# Designing an antibody Fv against a Mesomycoplasma YlxR family protein

Target: MKNNKSYSRKCIFTGEILEIDKLLRFTKNKSNIVIFDKDKNLQGRGSYLKNDFEIVTKALDKKSFNRSFKMNISKENYEELRKEVILFYGKN

Starting heavy chain (HC) and light chain (LC), each numbered sequentially: VH: EVQLVESGGGLVQPGGSLRLSCAASGFTSDDFRMHWVRQAPGKGLEWVAYIKGDGIYTSYADSVKGRFTISADTSKNTAYLQMNSLRAEDTAVYYCARLDIDDDDDDVEVEPRGFAYWGQGTLVTVSS VL: DIQMTQSPSSLSASVGDRVTITCRASQSVSRSLAWYQQKPGKAPKLLIYSASTLQSGVPSRFSGSRSGTDFTLTISSLQPEDFATYYCQQEYELPFTFGQGTKVEIK

In silico complex, binder last:
């Protein structure tokens, strides 16, 4: 699927169906580590969150990737994702 | 087959409270979602509230924020709408409604499917 | 919030007429627009989702279309059972919102 088309995905936290340019993409690598795919160009199964700082941080607080990727994601992985999200939105 | 049944409507004085229930049956998704939509007599449809899961995410119309609380008991497939500080303009038939979304796979293109499932409604009358 | 402006508020038509109802969104809602039919005393019934996709069991005389933020519901040949009020609704972004409705009366 080409990323320049208007494709919609479900936000795993709110359940809203949004076009891809309104979403952030996360993917799980071969080592079962969740990666923030800022450029939407990494391979692997994706999980999507509405591009909204409060929504993303609440989703991380609620460990939303555990259900989405069907495994326990480490506390350290969530802490690293939180740091990346804060940096992405320019918040310190 | 999906079936939604509302209950708990009735007559109440302004400032009073009611709790509505929406019992759902016939769906198999682990991801409980429910909307409340109301319709005042002779008026149009107004979206009221939404819950995902047992409360992981909720959303409210501005007209009811701070007065209404949506909740769910997912083990009973039931959503609730606690309505406090009721006003005359809250008089309406209250429907629960559900989107028909297949969400077993978070990495697929999905199409918005509309509210395919509605209950028959429960009447709330707020009058002195 | 996204406002949905529906036109006309009411209309009268004869059996066999082509009926057109329009709905305008205050901002882009992509294709995330549904149309409902509601008869007196009944819950709304989904007719069209995703702007133009016909819900299962809905007669083919109903169709939906989109041009930008303008959406149209068309009944190609009005039948006696089509007497009802019709609503558009965006489901792109919470809070979801409805148009004010169009009452279709059969002469």
């Amino acid at each position: 699927m080409k990323n320049n088309k208007s494709y919609s995905r479900k936000c795993i936290f709110t359940g809203e169906i949004l076009e891809i340019d309104k979403l952030l993409r996360f993917t799980k690598n071969k080592s079962n580590i969740v990666i923030f795919d800022k450029d939407k160009n990494l391979q692997g199964r994706g999980s999507y969150l509405k591009n909204d700082f409060e929504i993303v941080t609440k989703a991380l607080d609620k460990k939303s990737f555990n259900r989405s990727f069907k495994m326990n994601i480490s506390k350290e992985n969530y802490e690293e994702l939180r740091k990346e999200v804060i940096l992405f939105y320019g918040k310190n | 087959e999906v079936q939604l049944v509302e209950s708990g409507g009735g007559l109440v004085q302004p400032g009073g409270s009611l709790r509505l229930s929406c019992a759902a049956s016939g769906f198999t998704s682990d991801d409980f979602r429910m909307h409340w939509v109301r319709q005042a007599p002779g008026k149009g449809l107004e979206w009221v509230a939404y819950i995902k899961g047992d409360g992981i995410y909720t959303s409210y119309a501005d007209s009811v924020k701070g007065r209404f609380t949506i909740s769910a008991d997912t083990s009973k497939n039931t959503a609730y709408l606690q309505m406090n500080s009721l006003r005359a303009e809250d008089t309406a038939v209250y429907y629960c409604a559900r989107l028909d979304i297949d969400d077993d796979d978070d990495d697929v293109e999905v199409e918005p499917r509309g509210f395919a499932y509605w209950g028959q409604g429960t009447l709330v009358t707020v009058s002195s | 919030d996204i406002q949905m402006t529906q036109s006309p508020s009411s209309l009268s038509a004869s059996v066999g007429d082509r009926v057109t109802i329009t709905c305008r969104a205050s901002q882009s809602v992509s294709r995330s627009l549904a149309w409902y039919q509601q008869k007196p005393g009944k819950a709304p019934k989904l007719l069209i989702y995703s702007a133009s996709t016909l819900q299962s069991g809905v007669p083919s005389r109903f169709s939906g279309s989109r041009s930008g933020t303008d959406f149209t519901l068309t009944i190609s040949s009005l039948q006696p059972e089509d007497f009802a009020t019709y609503y558009c609704q965006q489901e792109y972004e919470l809070p979801f919102t409805f148009g004010q409705g169009t009452k279709v009366e059969i002469k």

All structures and outcomes here are computed rather than measured, with each substitution's effect inferred from the predicted interface.

## Around target R9 and T14

Suppose the HC carried R to P at position 33 and D to N at position 107. Would it bind less well than the baseline, the best design so far? Yes, it is predicted to, so the starting design stays.

HC D107, in CDR-H3, forms a salt bridge with target R9 and a hydrogen bond with target Y48. Neutral N107 loses both, though it still rests against target R45 and G46. P33 removes a positive charge near target K10 but makes no stable contact. The lost salt bridge is a plausible cause, although proline could also disturb CDR-H1.

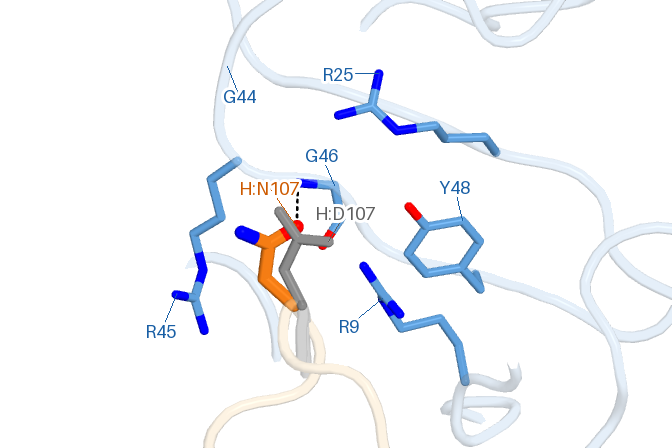
HC D to N at position 107 near target R9, R45, G46 and Y48, with the old side chain gray, the new one orange and target residues blue. These views use one predicted model apiece and draw its polar contacts as dashes; a bond that most other predictions lack is treated as absent in the text.

How does binding shift, if at all, with Y to F at both HC position 50 and LC position 92? It shifts far downward in the prediction, and the baseline stands.

HC Y50 hydrogen-bonds to the backbone of target T14, while LC Y92 lies against target L18 and E19. Each substitution removes only a hydroxyl, yet the binder can no longer be placed reliably. The Y50 hydroxyl may be an anchor, but it is not tested alone.

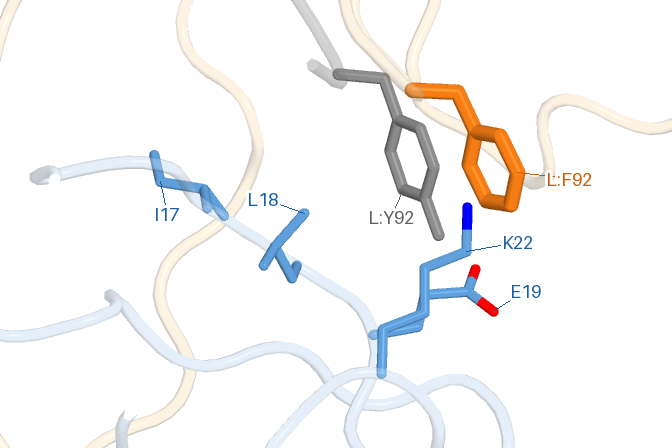
LC Y to F at position 92, with target I17, L18, E19 and K22.

Does a design with HC Y to D at position 50 and V to N at position 108 gain or lose affinity? It loses a great deal of predicted affinity and is dropped.

Again the modelled placement is uncertain. HC V108 only grazes target S8 and R9, so suspicion falls on position 50. Aspartate is probably too short to reach target T14 as tyrosine does.

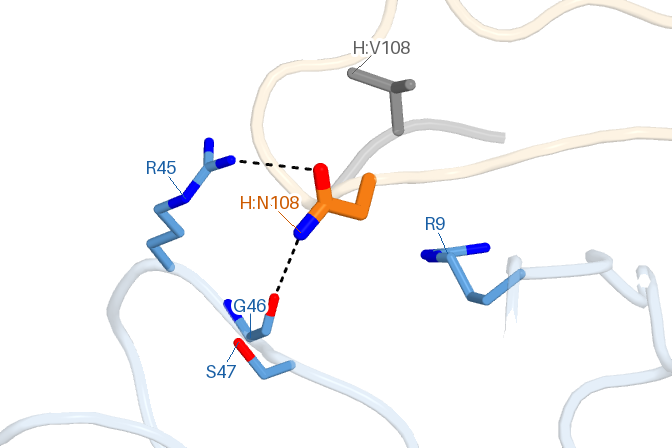
HC V to N at position 108, with target R9, R45, G46 and S47.

## Around target I17, E19 and I55

Suppose the HC had I to L at position 101 and E to D at position 111. Would it be a poorer binder? No, it is predicted to be about as good, and the baseline is unchanged.

Both original residues just brush target I17. L101 sits more firmly against it, and salt bridges form from D111 to target K5 and from HC E109 to target K2. However, hydrogen bonds from HC D107 to target Y48 and from LC L94 to target E16 disappear. Gains and losses may cancel.

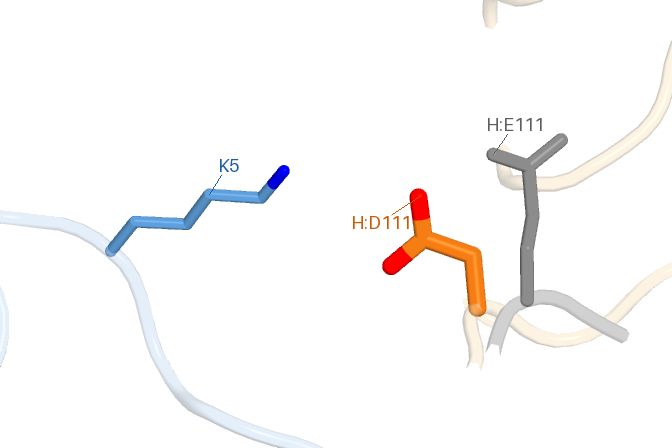
HC E to D at position 111, with target K5.

What happens to binding with Y to F at HC position 57 and S to F at LC position 32? Predicted binding shifts upward, and this design becomes the baseline.

The small LC S32 hardly reaches target I17, whereas F32 lies against target E19. HC F57 keeps the tyrosine's contacts with target T14 and I55 but not F13, and LC L94 loses its hydrogen bond to target E16. The added ring in CDR-L1 is the likelier benefit, since it covers surface that serine cannot.

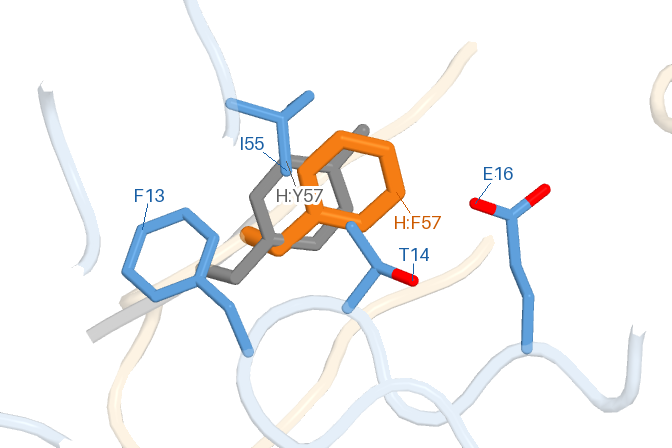
HC Y to F at position 57, with target F13, T14, E16 and I55.

Is affinity gained or lost with HC F to T at position 57 and D to I at position 107? Much is predicted to be lost, so neither is kept.

No dependable binding arrangement emerges. Threonine lacks the ring that covers target T14 and I55, and isoleucine cannot pair with the charge of target R9. Either loss could be responsible.

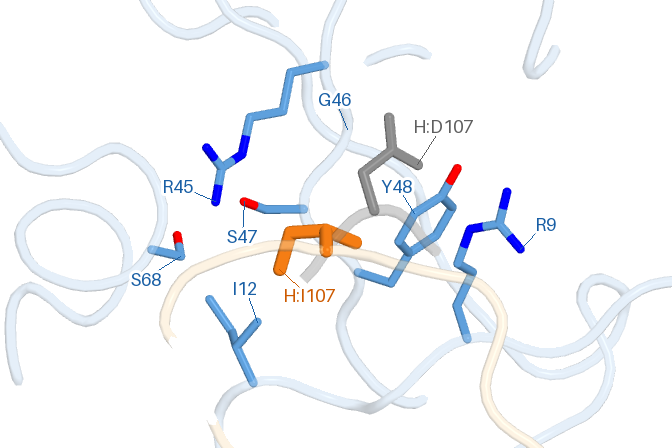
HC D to I at position 107, with target R9, R45, G46 and Y48.

## CDR-H3 and target Y7 to K10

Suppose HC D to Y at position 105 and V to W at position 108 were present. Would binding suffer? No, the prediction is about the same, and the baseline stays.

Y105 gives up the salt bridge with target R45, but HC D106 takes it over, leaving target I12 and S68. HC D107 adds a salt bridge with target R25, and W108 makes a backbone hydrogen bond to target R9. Neighbouring aspartates appear able to cover for one another.

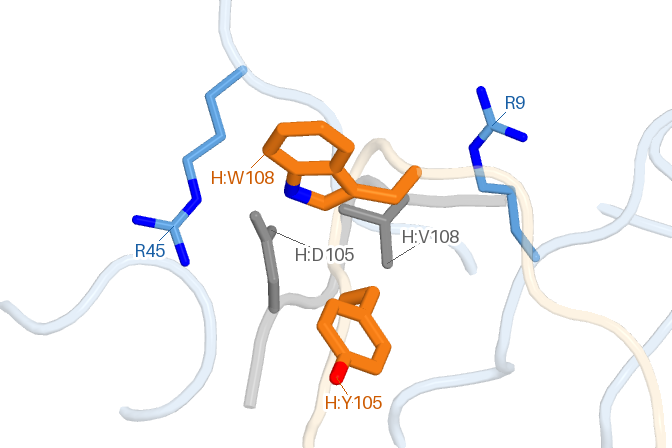
HC D to Y at position 105 and V to W at position 108, with target R9 and R45.

Which way does binding move with HC D to S at position 31 and D to Y at position 107? It moves downward in the model, and both are discarded.

In the baseline, D31 pairs with target K10; S31 merely skims target R67. Y107 makes a backbone hydrogen bond to target R9 and touches target R45, but cannot replace the salt bridge. Hydrogen bonds to target G15 and S68 also go. Removing acids from this basic surface probably hurts, though their shares cannot be separated.

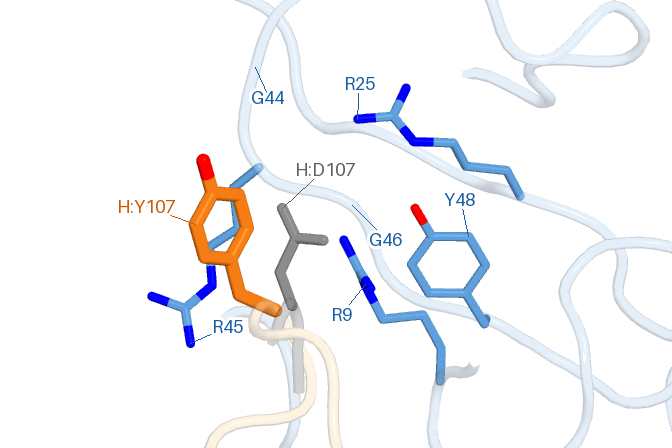
HC D to Y at position 107, with target R9, R45, G46 and Y48.

Does affinity rise or fall with HC E to K at position 109 and V to Y at position 110? Neither; predicted affinity is about unchanged, as is the choice of baseline.

K109 rests on target Y7 just as glutamate does, so charge seems unimportant there. Y110 preserves the backbone-to-backbone hydrogen bond with target S8, which needs no particular side chain, and also reaches target K10. Small gains and losses elsewhere bring no net advantage.

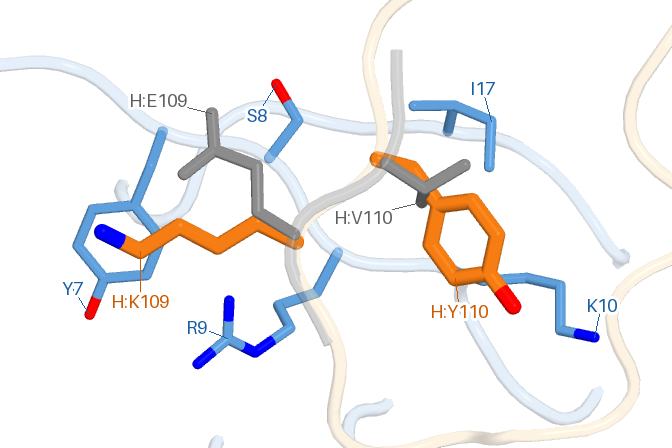
HC V to Y at position 110 and E to K at position 109, with target Y7, S8, R9, K10 and I17.

## CDR-L1 and CDR-H2

Suppose we made E to L at HC position 111 and F to L at LC position 32. Would the binder be poorer? Yes, by prediction, so the baseline holds.

HC position 111 is marginal with either side chain. LC L32, however, scarcely meets target E19, where phenylalanine sits snugly. This suggests that being hydrophobic is not enough at position 32 and that the ring's shape matters.

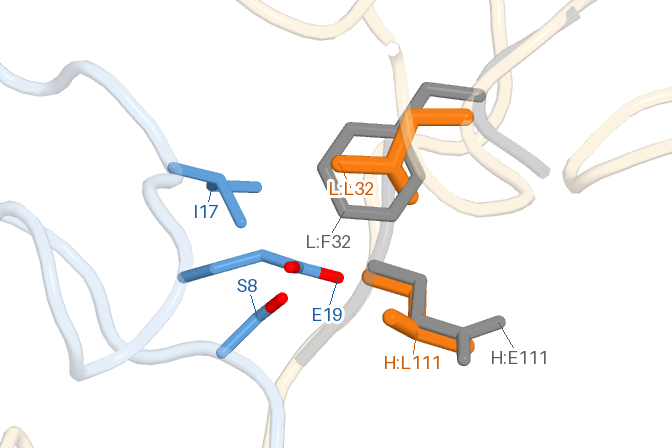
LC F to L at position 32 and HC E to L at position 111, with target S8, I17 and E19.

How does binding respond to HC K to Y at position 52 and R to Q at position 113? It is predicted to shift upward, and both enter the baseline.

K52 hydrogen-bonds to the backbone of target I12 but holds a positive charge near target R67. Y52 gives up that bond and removes the repulsion, while still covering target F13, T14 and G15. HC D31 gains a salt bridge with target R67, and LC F32 reaches target I17 as HC P112 leaves it. Position 113 has no lasting contact either way, but both substitutions remove positive charge, which may suit this basic target.

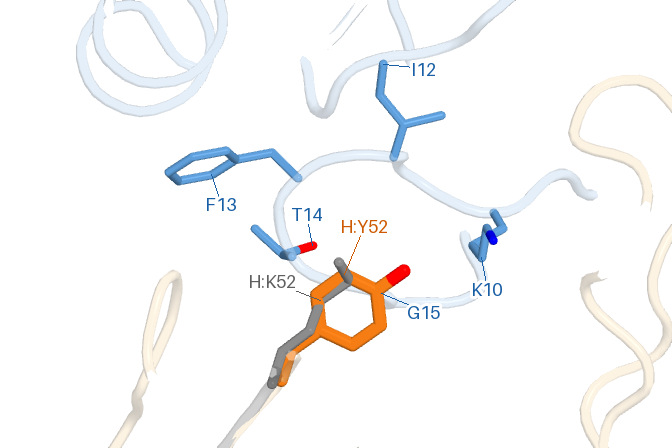
HC K to Y at position 52, with target K10, I12, F13, T14 and G15.

Do HC Y to F at position 52 and F to L at position 57 add or cost affinity? They cost a large amount of predicted affinity and are set aside.

F52 covers the same target residues as tyrosine, while L57 keeps target T14 but loses I55. The hydroxyl at 52 or the ring at 57 may matter, but these modest contact changes do not explain so large a drop.

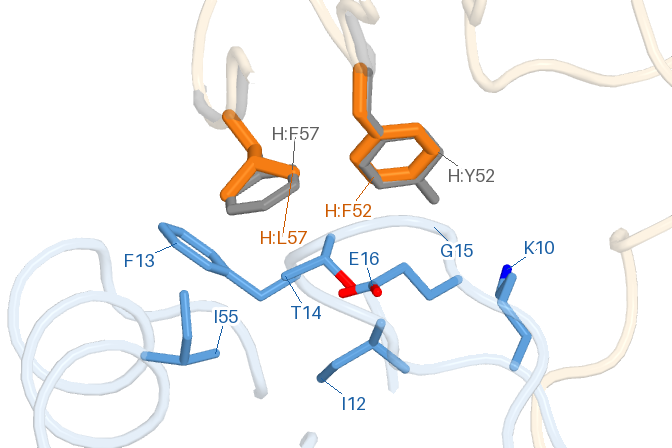
HC Y to F at position 52 and F to L at position 57, with target F13, T14, G15 and I55.

## Around target K10 and I17

Suppose the HC carried F to Y at position 57 and D to Y at position 106. Would it bind more weakly? No, about equally in the prediction, and the baseline remains.

Y57 regains contact with target F13, and either ring seems acceptable there. Y106 loses the salt bridge with target K10, but lies against target I12 and S68 and hydrogen-bonds to target R67. Around target K10, HC I101 and D102 gain contacts as D31 and D103 lose some. The new contacts may offset the old.

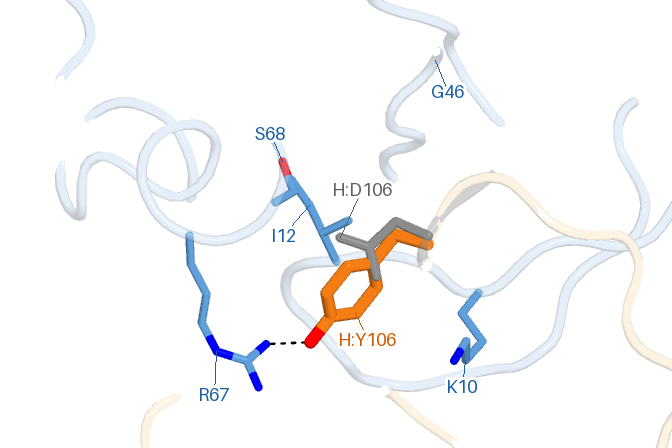
HC D to Y at position 106, with target K10, I12, R67 and S68.

Where does binding go with HC D to K at position 106 and P to I at position 112? It goes downward in the model, so neither is carried forward.

K106 loses the aspartate's contacts with target K10, I12 and S68 and only grazes target R9. I112 fits against target I17, but LC F32 loses its contact there. Unlike tyrosine, lysine probably brings repulsion to this basic patch without compensating contacts.

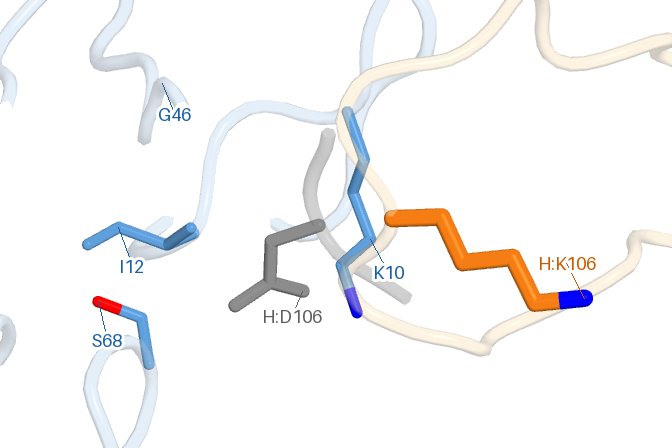
HC D to K at position 106, with target K10, I12, G46 and S68.

Does the design gain or lose affinity with HC L to I at position 99 and D to I at position 103? It gains predicted affinity and becomes the baseline.

Position 99 stays at the fringe of target I17. I103 gives up a salt bridge with target K10, but keeps the backbone hydrogen bond and close contact with it, and adds target I17. HC Y52 gains a hydrogen bond to target K10, while HC D31 leaves target R67 and HC I101 leaves target I17. With other acids still pairing with target K10, a hydrophobic side chain may be more useful at 103.

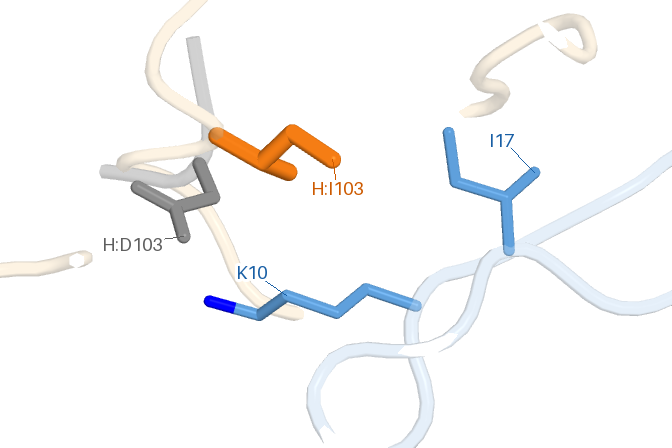
HC D to I at position 103, with target K10 and I17.

Suppose I to V at HC position 103 and F to W at LC position 32 were present. Would this be a poorer binder? Yes, it is predicted to be, and the baseline is retained.

The shorter V103 loses target I17 and the backbone hydrogen bond to target K10. W32 keeps target E19 but loses I17 and L18, and neighbouring LC R31 loses its bonds to target S8 and E19. Valine may be too small, tryptophan too large, or both.

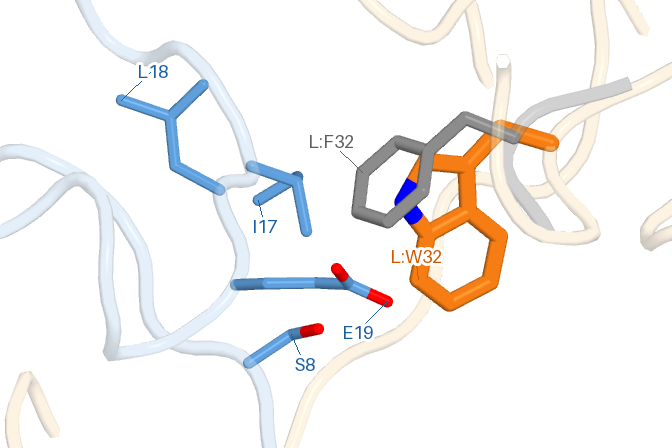
LC F to W at position 32, with target S8, I17, L18 and E19.

## The whole interface

The best design carries HC Y52, F57, I99, I103 and Q113 with LC F32. It is predicted to bind far better than the starting design, with a confidently modelled interface.

Its sequence: VH: EVQLVESGGGLVQPGGSLRLSCAASGFTSDDFRMHWVRQAPGKGLEWVAYIYGDGIFTSYADSVKGRFTISADTSKNTAYLQMNSLRAEDTAVYYCARIDIDIDDDDVEVEPQGFAYWGQGTLVTVSS VL: DIQMTQSPSSLSASVGDRVTITCRASQSVSRFLAWYQQKPGKAPKLLIYSASTLQSGVPSRFSGSRSGTDFTLTISSLQPEDFATYYCQQEYELPFTFGQGTKVEIK

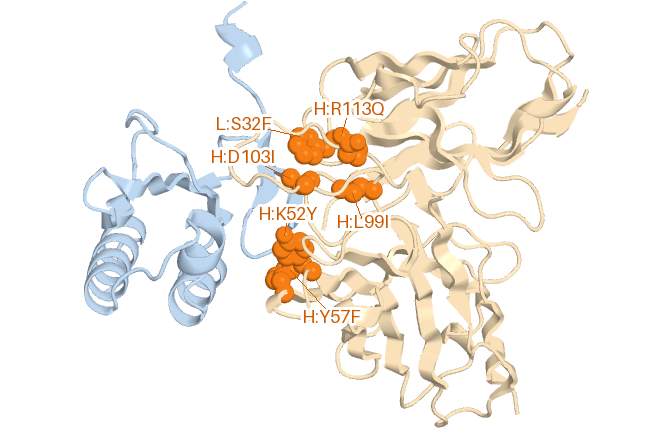
The final complex, with the target pale blue, the binder pale orange and side chains that differ from the start as orange spheres.

## What this target wants from a binder

Because substitutions come in pairs, each single-position preference is an inference. The predictions favor acids facing target R9, K10 and R45, above all HC D107, supported by D31, D105 and D106. Not every salt bridge is needed: designs with tyrosine at HC 105 or 106 hold level, and isoleucine at 103, spanning target K10 and I17, appears preferable to aspartate.

Along target F13 to G15 and I55, they favor aromatic CDR-H2 residues: tyrosine at HC 50 and 52, and phenylalanine or tyrosine at 57. Over target I17 to E19, they favor phenylalanine at LC 32. HC 110 supplies a backbone bond to target S8, and both it and HC 109 tolerate quite different side chains.

The predictions argue against lysine at HC 52 or 106, removing the acid at 107, losing the hydroxyl at 50 or the ring at 57, shortening I103, and leucine or tryptophan at LC 32.